User: The target is a diguanylate cyclase from Gammaproteobacteria, possibly just one domain of it, and the design is a 65-residue minibinder.

Target: MTRCFNRRYLTELAHRQLDAWGCLVFDLDHFKEINDTQGHAEGDAVLIKFAAFLESKLLDNEAVIRLGGDEFLVFVPGATAERMHQLEDCYRDHADEAPIRFSGGCAVSRPHESVGDTINRADLKLYDRRKQERS

Starting design: SMSLEERFELIGHILIRMYPKEGITSYEEQYNKAKEELGEVIEDPEAAKIFDKAWEKVKAEDQNR

Backbone model:
Amino acid sequence: MTRCFNRRYLTELAHRQLDAWGCLVFDLDHFKEINDTQGHAEGDAVLIKFAAFLESKLLDNEAVIRLGGDEFLVFVPGATAERMHQLEDCYRDHADEAPIRFSGGCAVSRPHESVGDTINRADLKLYDRRKQERS
Amino acid sequence: SMSLEERFELIGHILIRMYPKEGITSYEEQYNKAKEELGEVIEDPEAAKIFDKAWEKVKAEDQNR
Repeated sequence: MTRCFNRRYLTELAHRQLDAWGCLVFDLDHFKEINDTQGHAEGDAVLIKFAAFLESKLLDNEAVIRLGGDEFLVFVPGATAERMHQLEDCYRDHADEAPIRFSGGCAVSRPHESVGDTINRADLKLYDRRKQERS
Repeated sequence: SMSLEERFELIGHILIRMYPKEGITSYEEQYNKAKEELGEVIEDPEAAKIFDKAWEKVKAEDQNR
């Protein structure tokens, strides 16, 4: 299983034949506070540990991609709703293994839905959860 | 199954989120960088044309966020 791959994995995506797919998007709760109180070296260590935590629950053909800052995307080729629910449950049930609390959103591609709309659905779930947690 | 255009849209959505965090903030620079990173994938003129179409869609969706 491989860690966050931004560049080479993108080339692989261009060549892969995919039927259905899914994604989860994550951000870390209160990550700015870690940087502010413990410094950027500790923040970077948290990011590395979180990526490892996400990857630890994935199959070999699934990938963690760090979007930058404290945001992550998990890409699931060949996803079913059942697989995505299983992953969501797994991350929730093992949340105590993560180095920091986190919030997530999930979406599975639909027939005739654009890629952008699929990602946006996951983003909207994450945005809604962060908005409620701020209040 | 995902068409080549849809795969390029996925790549585009990932890149357009990453590039501003790397200091690449204008859409023109992001487009040029994306083509550079895809390299050989878009040496085929037909693939390059498909990427351009996908990128315009990704950019338009980003502008509406």

How does the binder sit?

Expert: Every structure and outcome here is a model's prediction, not a laboratory measurement. The binder's first helix makes most of the contacts. Its L10, I11, I14, L15 and M18 cover a hydrophobic patch that includes target L10, L13, W21, I65, L67 and F75. Around this patch, binder R17 pairs with target D123, while E22 and the second helix's E37 pair with target R7. Near the N-terminus, binder M2 and R7 hydrogen-bond to the target's backbone.

User: What does V41H do in the second helix?

Expert: Predicted binding is reduced. Valine rests against target A14, and with histidine the model cannot place the binder reliably. A larger, more polar ring may fit this small nonpolar contact poorly.

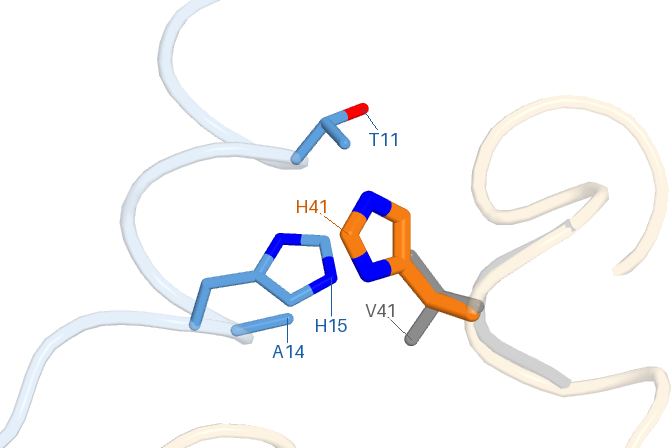
V41H beside target T11, A14 and H15, with the old side chain gray, the new one orange and target residues blue. Here and below, any dashes link polar atoms that lie close in one sampled model; the text counts only contacts that most of the models share.

User: And E6W, early in the first helix?

Expert: Predicted binding is essentially unchanged. Glutamate lies against target V115. Tryptophan offers more nonpolar surface, but the variant's pose is too uncertain to say whether it uses any. The starting design remains the current lead.

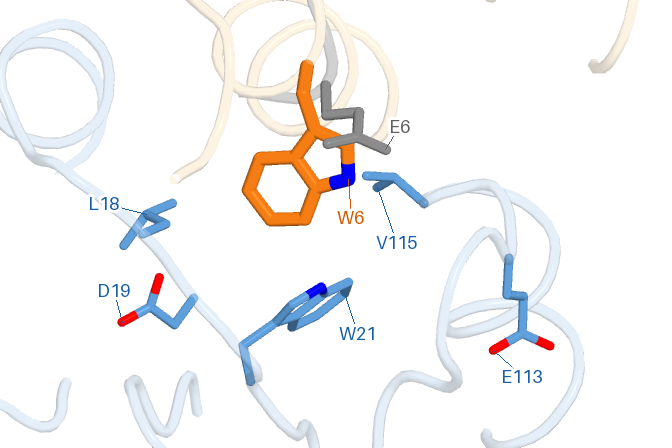
E6W with target L18, D19, W21 and V115.

User: What about E9K together with I14D?

Expert: The pair underperforms in silico. Binder E9 touches target V115, and I14 nestles against target L10 and I65; the variant has no dependable pose. Putting a carboxylate into a hydrophobic patch is probably costly, though the substitutions are not tested separately.

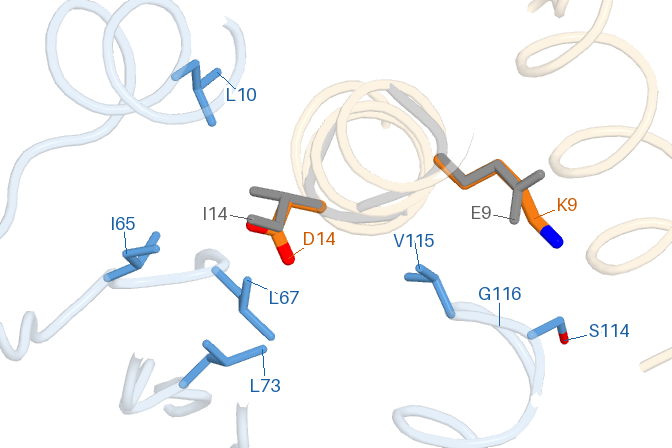
I14D and E9K with target L10, I65, L67 and V115.

User: How does K21M fare?

Expert: It scores below the current lead. Lysine lies against target G68, hydrogen-bonds to its backbone and forms a salt bridge with target E71. Methionine is similar in length but lacks the polar tip, which may matter beside this loop. Its own contacts cannot be resolved.

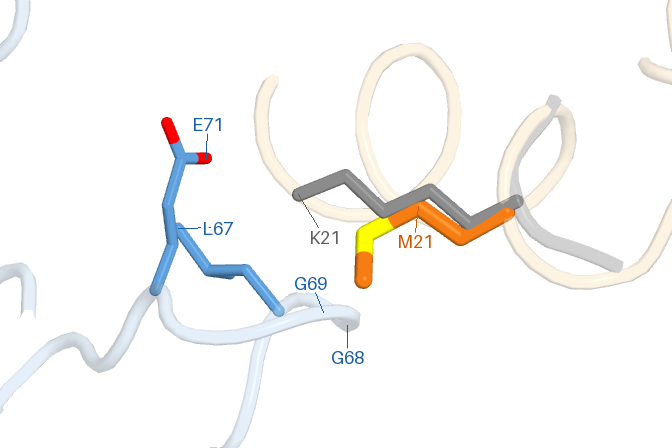
K21M with target L67, G68, G69 and E71.

User: What happens with H13Q?

Expert: Predicted binding holds about level, so the substitution is not kept. Histidine contacts target G116 and I119, whereas glutamine contacts V115 and G116. Binder R17 picks up target I119 and a hydrogen bond to N120, and binder E61 hydrogen-bonds to target S114. These shifts may offset one another.

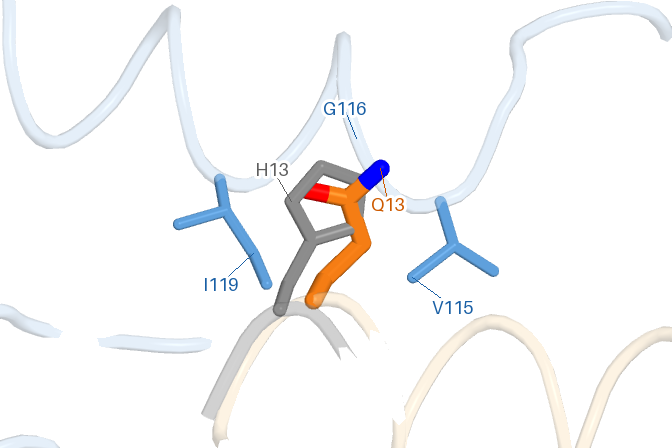
H13Q with target V115, G116 and I119.

User: Suppose L10K and M18F go in together?

Expert: That variant is expected to be a weaker binder. Binder L10 sits among target L13, W21, F75 and V115, and M18 lies on target L67. No clear binding mode emerges afterward. Burying lysine's charge is a plausible cause, but phenylalanine's bulk could also contribute.

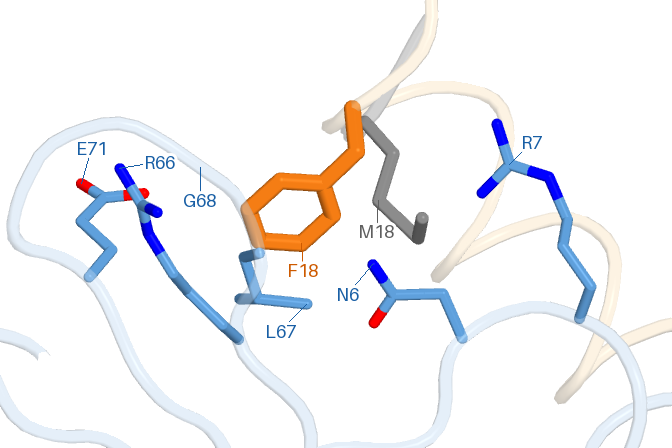
M18F with target R7, R66, L67 and G68.

User: What about R65E, at the C-terminus?

Expert: It scores below the current lead. Arginine only grazes target D123, and the glutamate variant's placement is uncertain. So faint a contact explains little, although a negative charge near that aspartate could be repelled.

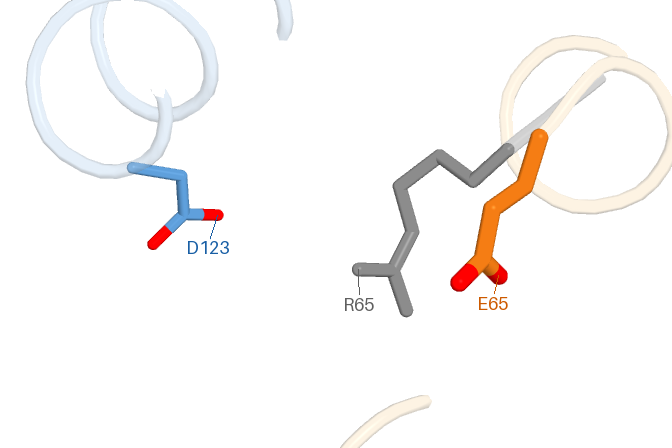
R65E with target D123.

User: How does L15F do in the first helix?

Expert: Predicted binding is greatly improved, and this becomes the current lead. Phenylalanine contacts target L10, just as leucine does. The differences appear around it: binder M18 gains contact with target R7, binder L38 reaches target T11, and binder R7 trades packing against target R16 for L18. The larger ring may fill the space better and settle both helices against the target.

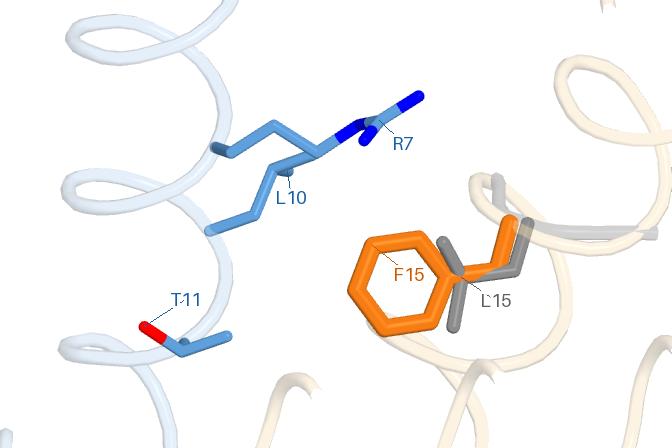
L15F with target R7, L10 and T11.

User: With F15 in place, what do E22D and R65E do?

Expert: Together they score far below the current lead. In the lead, binder E22 forms a salt bridge with target R7, and binder R65 now forms one with target D123. The variant cannot be positioned with confidence. Aspartate may be too short for the first pairing, while glutamate reverses the charge needed for the second. Their shares of the loss are unknown.

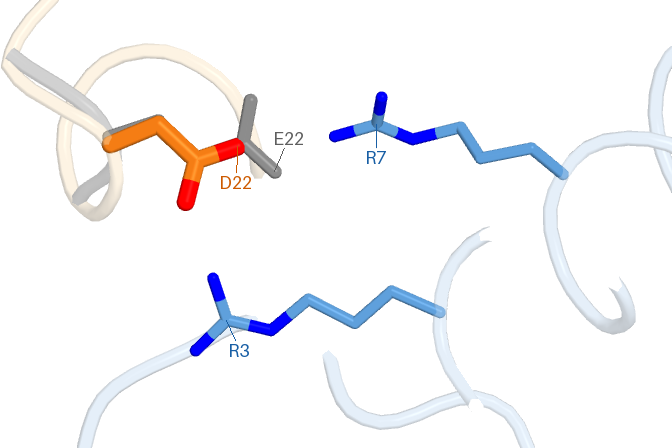
E22D with target R3 and R7.

User: And L4K combined with H13Q?

Expert: Predicted binding is sharply reduced. Binder L4 touches target A14 and H13 lies against target G116 and I119, while the variant has no settled pose. H13Q alone is neutral in the starting design, which casts suspicion on the charged lysine, but that comparison lacks F15.

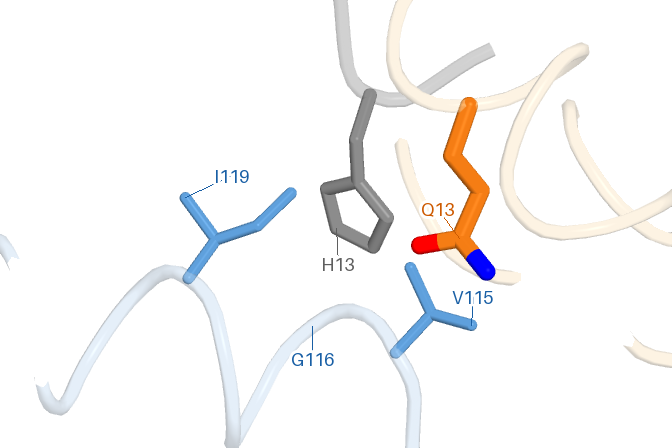
H13Q with target V115, G116 and I119.

User: What does Y19T do?

Expert: It underperforms badly in silico. Tyrosine merely brushes target R7, and the threonine variant gives no trustworthy pose, so the contacts do not explain the loss. The ring may support the binder's own fold, and threonine is also a poorer helix former.

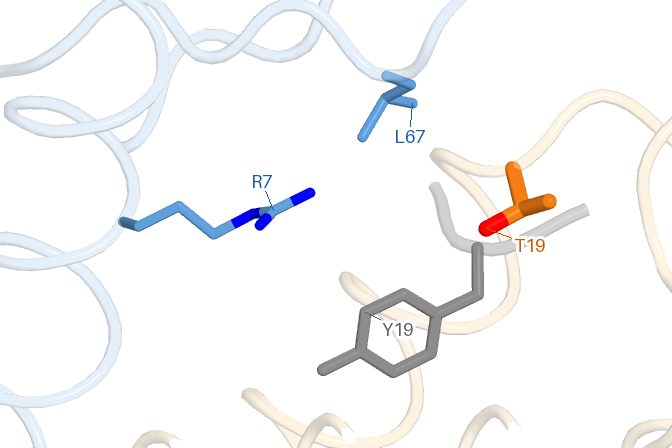
Y19T with target R7 and L67.

User: What about E22K?

Expert: This is expected to be a much weaker binder. The lead's glutamate pairs with target R7, whereas lysine would bring a like charge to that arginine. The new pose is unreliable, but this single substitution suggests that the salt bridge matters.

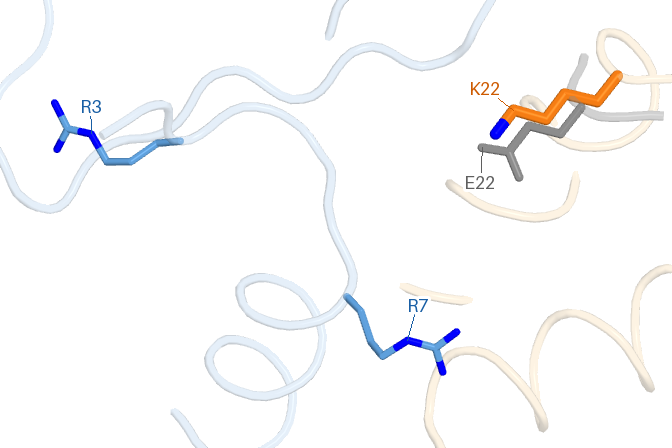
E22K with target R3 and R7.

User: How does K21R compare?

Expert: It scores below the current lead. In this background, lysine simply rests on target G68. Arginine keeps that contact and adds a salt bridge to target E71, so the contacts alone do not account for the decline. Fixing a long, flexible side chain in place may cost more than the pairing returns.

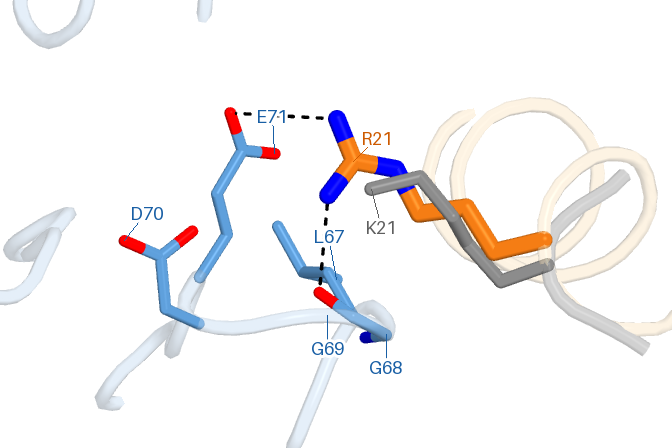
K21R with target G68, G69, D70 and E71.

User: What if E9V is paired with E22N?

Expert: Predicted binding is heavily reduced. The lead has E9 against target V115 and E22 paired with target R7; the variant's contacts are uncertain. Asparagine is shorter than glutamate and uncharged, so it cannot make that salt bridge. This fits the other losses involving E22, though valine may share the blame.

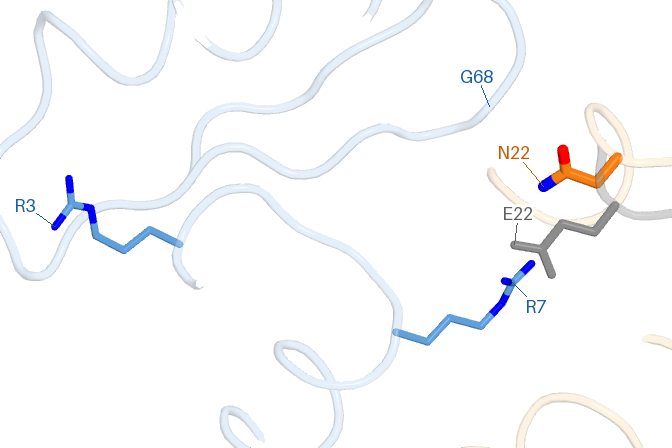
E22N with target R3, R7 and G68.

User: What does K21H do?

Expert: It outperforms the current lead in silico and takes its place. Where lysine touches only target G68, histidine touches both L67 and G68. Given the results for methionine and arginine, a compact polar ring seems to suit this loop better than a long chain, even without a salt bridge.

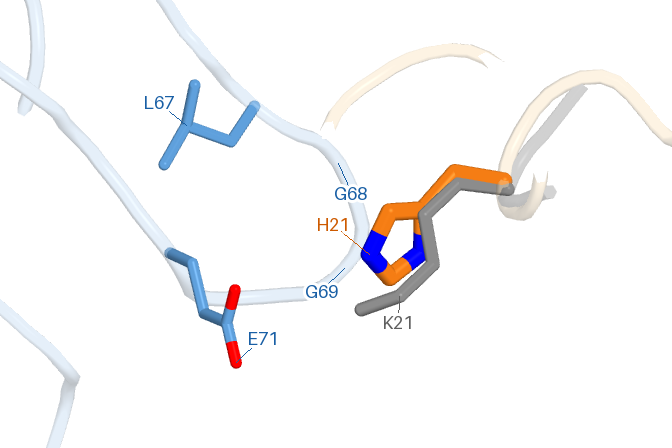
K21H with target L67, G68, G69 and E71.

User: On that design, what about R7K with G12L?

Expert: The variant is expected to be a stronger binder, and both substitutions carry forward. Binder R7 hydrogen-bonds to the backbone of target L13, A14 and R16. Lysine keeps the bonds to A14 and R16 and still lies against A14 and L18, but lets go of L13. Neither glycine nor leucine at binder position 12 makes a lasting target contact. Replacing glycine may steady the helix, but neither substitution can be credited alone.

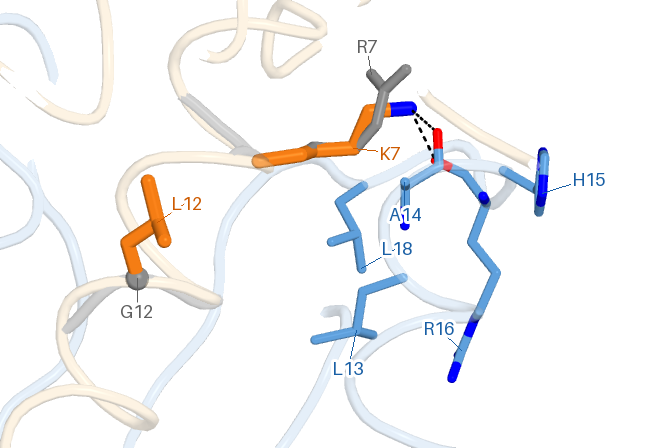
R7K and G12L with target L13, A14, R16 and L18.

User: How does H13D fare?

Expert: Predicted binding is reduced. Histidine spans target V115, G116 and I119, while aspartate reaches only V115. Binder F15 gains target T11, and R17 moves from target L67 to I119 and N120, but the E9 contact with target V115 and the R65 salt bridge with target D123 disappear. Since glutamine is tolerated earlier, aspartate's charge or shorter reach is the likely problem.

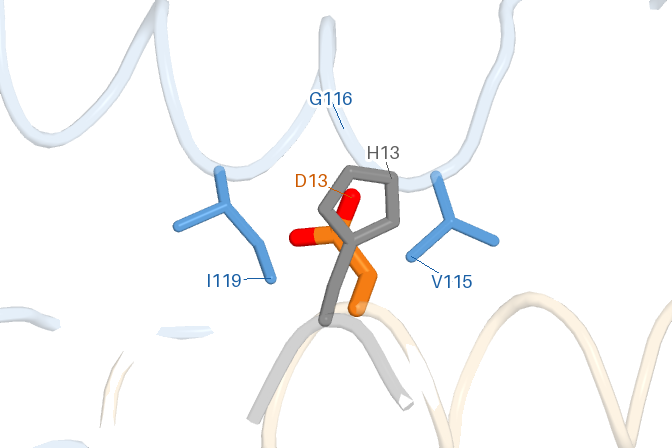
H13D with target V115, G116 and I119.

User: And I14Y with L38S?

Expert: That pair scores far below the current lead. Binder I14 fits against target L10 and I65, and L38 against target T11; the model finds no convincing arrangement for the variant. Tyrosine may crowd the patch, and serine removes nonpolar surface from the second helix. Either or both could be responsible.

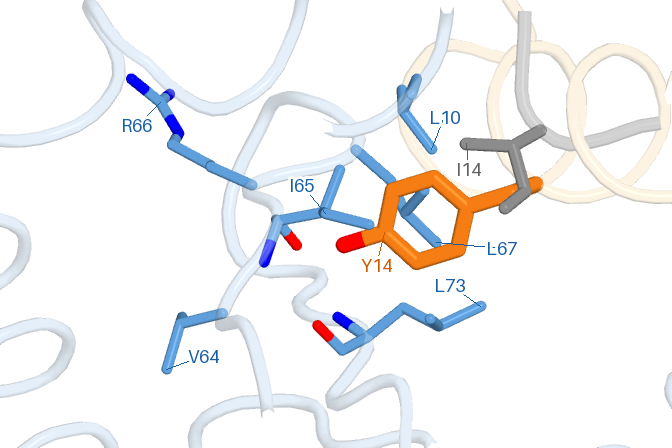
I14Y with target L10, I65, L67 and L73.

User: Which design comes out best overall?

Expert: The one carrying L15F, K21H, R7K and G12L. It scores far above the start, and its interface is predicted with confidence. The largest gain comes at the L15F step.

Final design: SMSLEEKFELILHIFIRMYPHEGITSYEEQYNKAKEELGEVIEDPEAAKIFDKAWEKVKAEDQNR

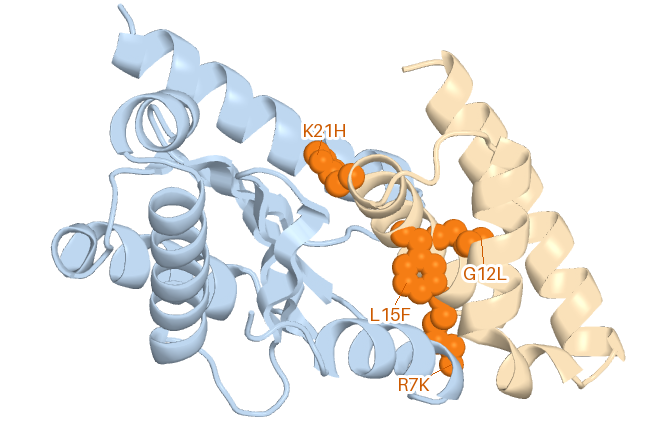
The final complex, with the target pale blue, the binder pale orange and side chains that differ from the start as orange spheres.

User: So what does this target want from a binder?

Expert: The predictions favor a helix with a hydrophobic face: binder L10 against target W21, F75 and V115, with I11, I14 and M18 spanning target L10, L13, I65 and L67. Phenylalanine is preferred over leucine at binder position 15, beside target L10. In the second helix, nonpolar L38 and V41 cover target T11, A14 and H15.

At the rim, the favored design sets glutamates 22 and 37 against target R7, and arginines 17 and 65 against target D123. Binder M2 and K7 hydrogen-bond to the target backbone at A14, R16 and L18. Histidine suits binder position 21, by target G68, and position 13 appears to need an uncharged side chain at least as long as histidine or glutamine.

The predictions argue against reversing the charge of binder E22 or R65, and against Y19T, V41H, H13D, K21M and K21R. Charges at binder positions 4, 10 and 14 also look unfavorable, as does extra bulk at 14 and 18, though that evidence comes only from paired substitutions.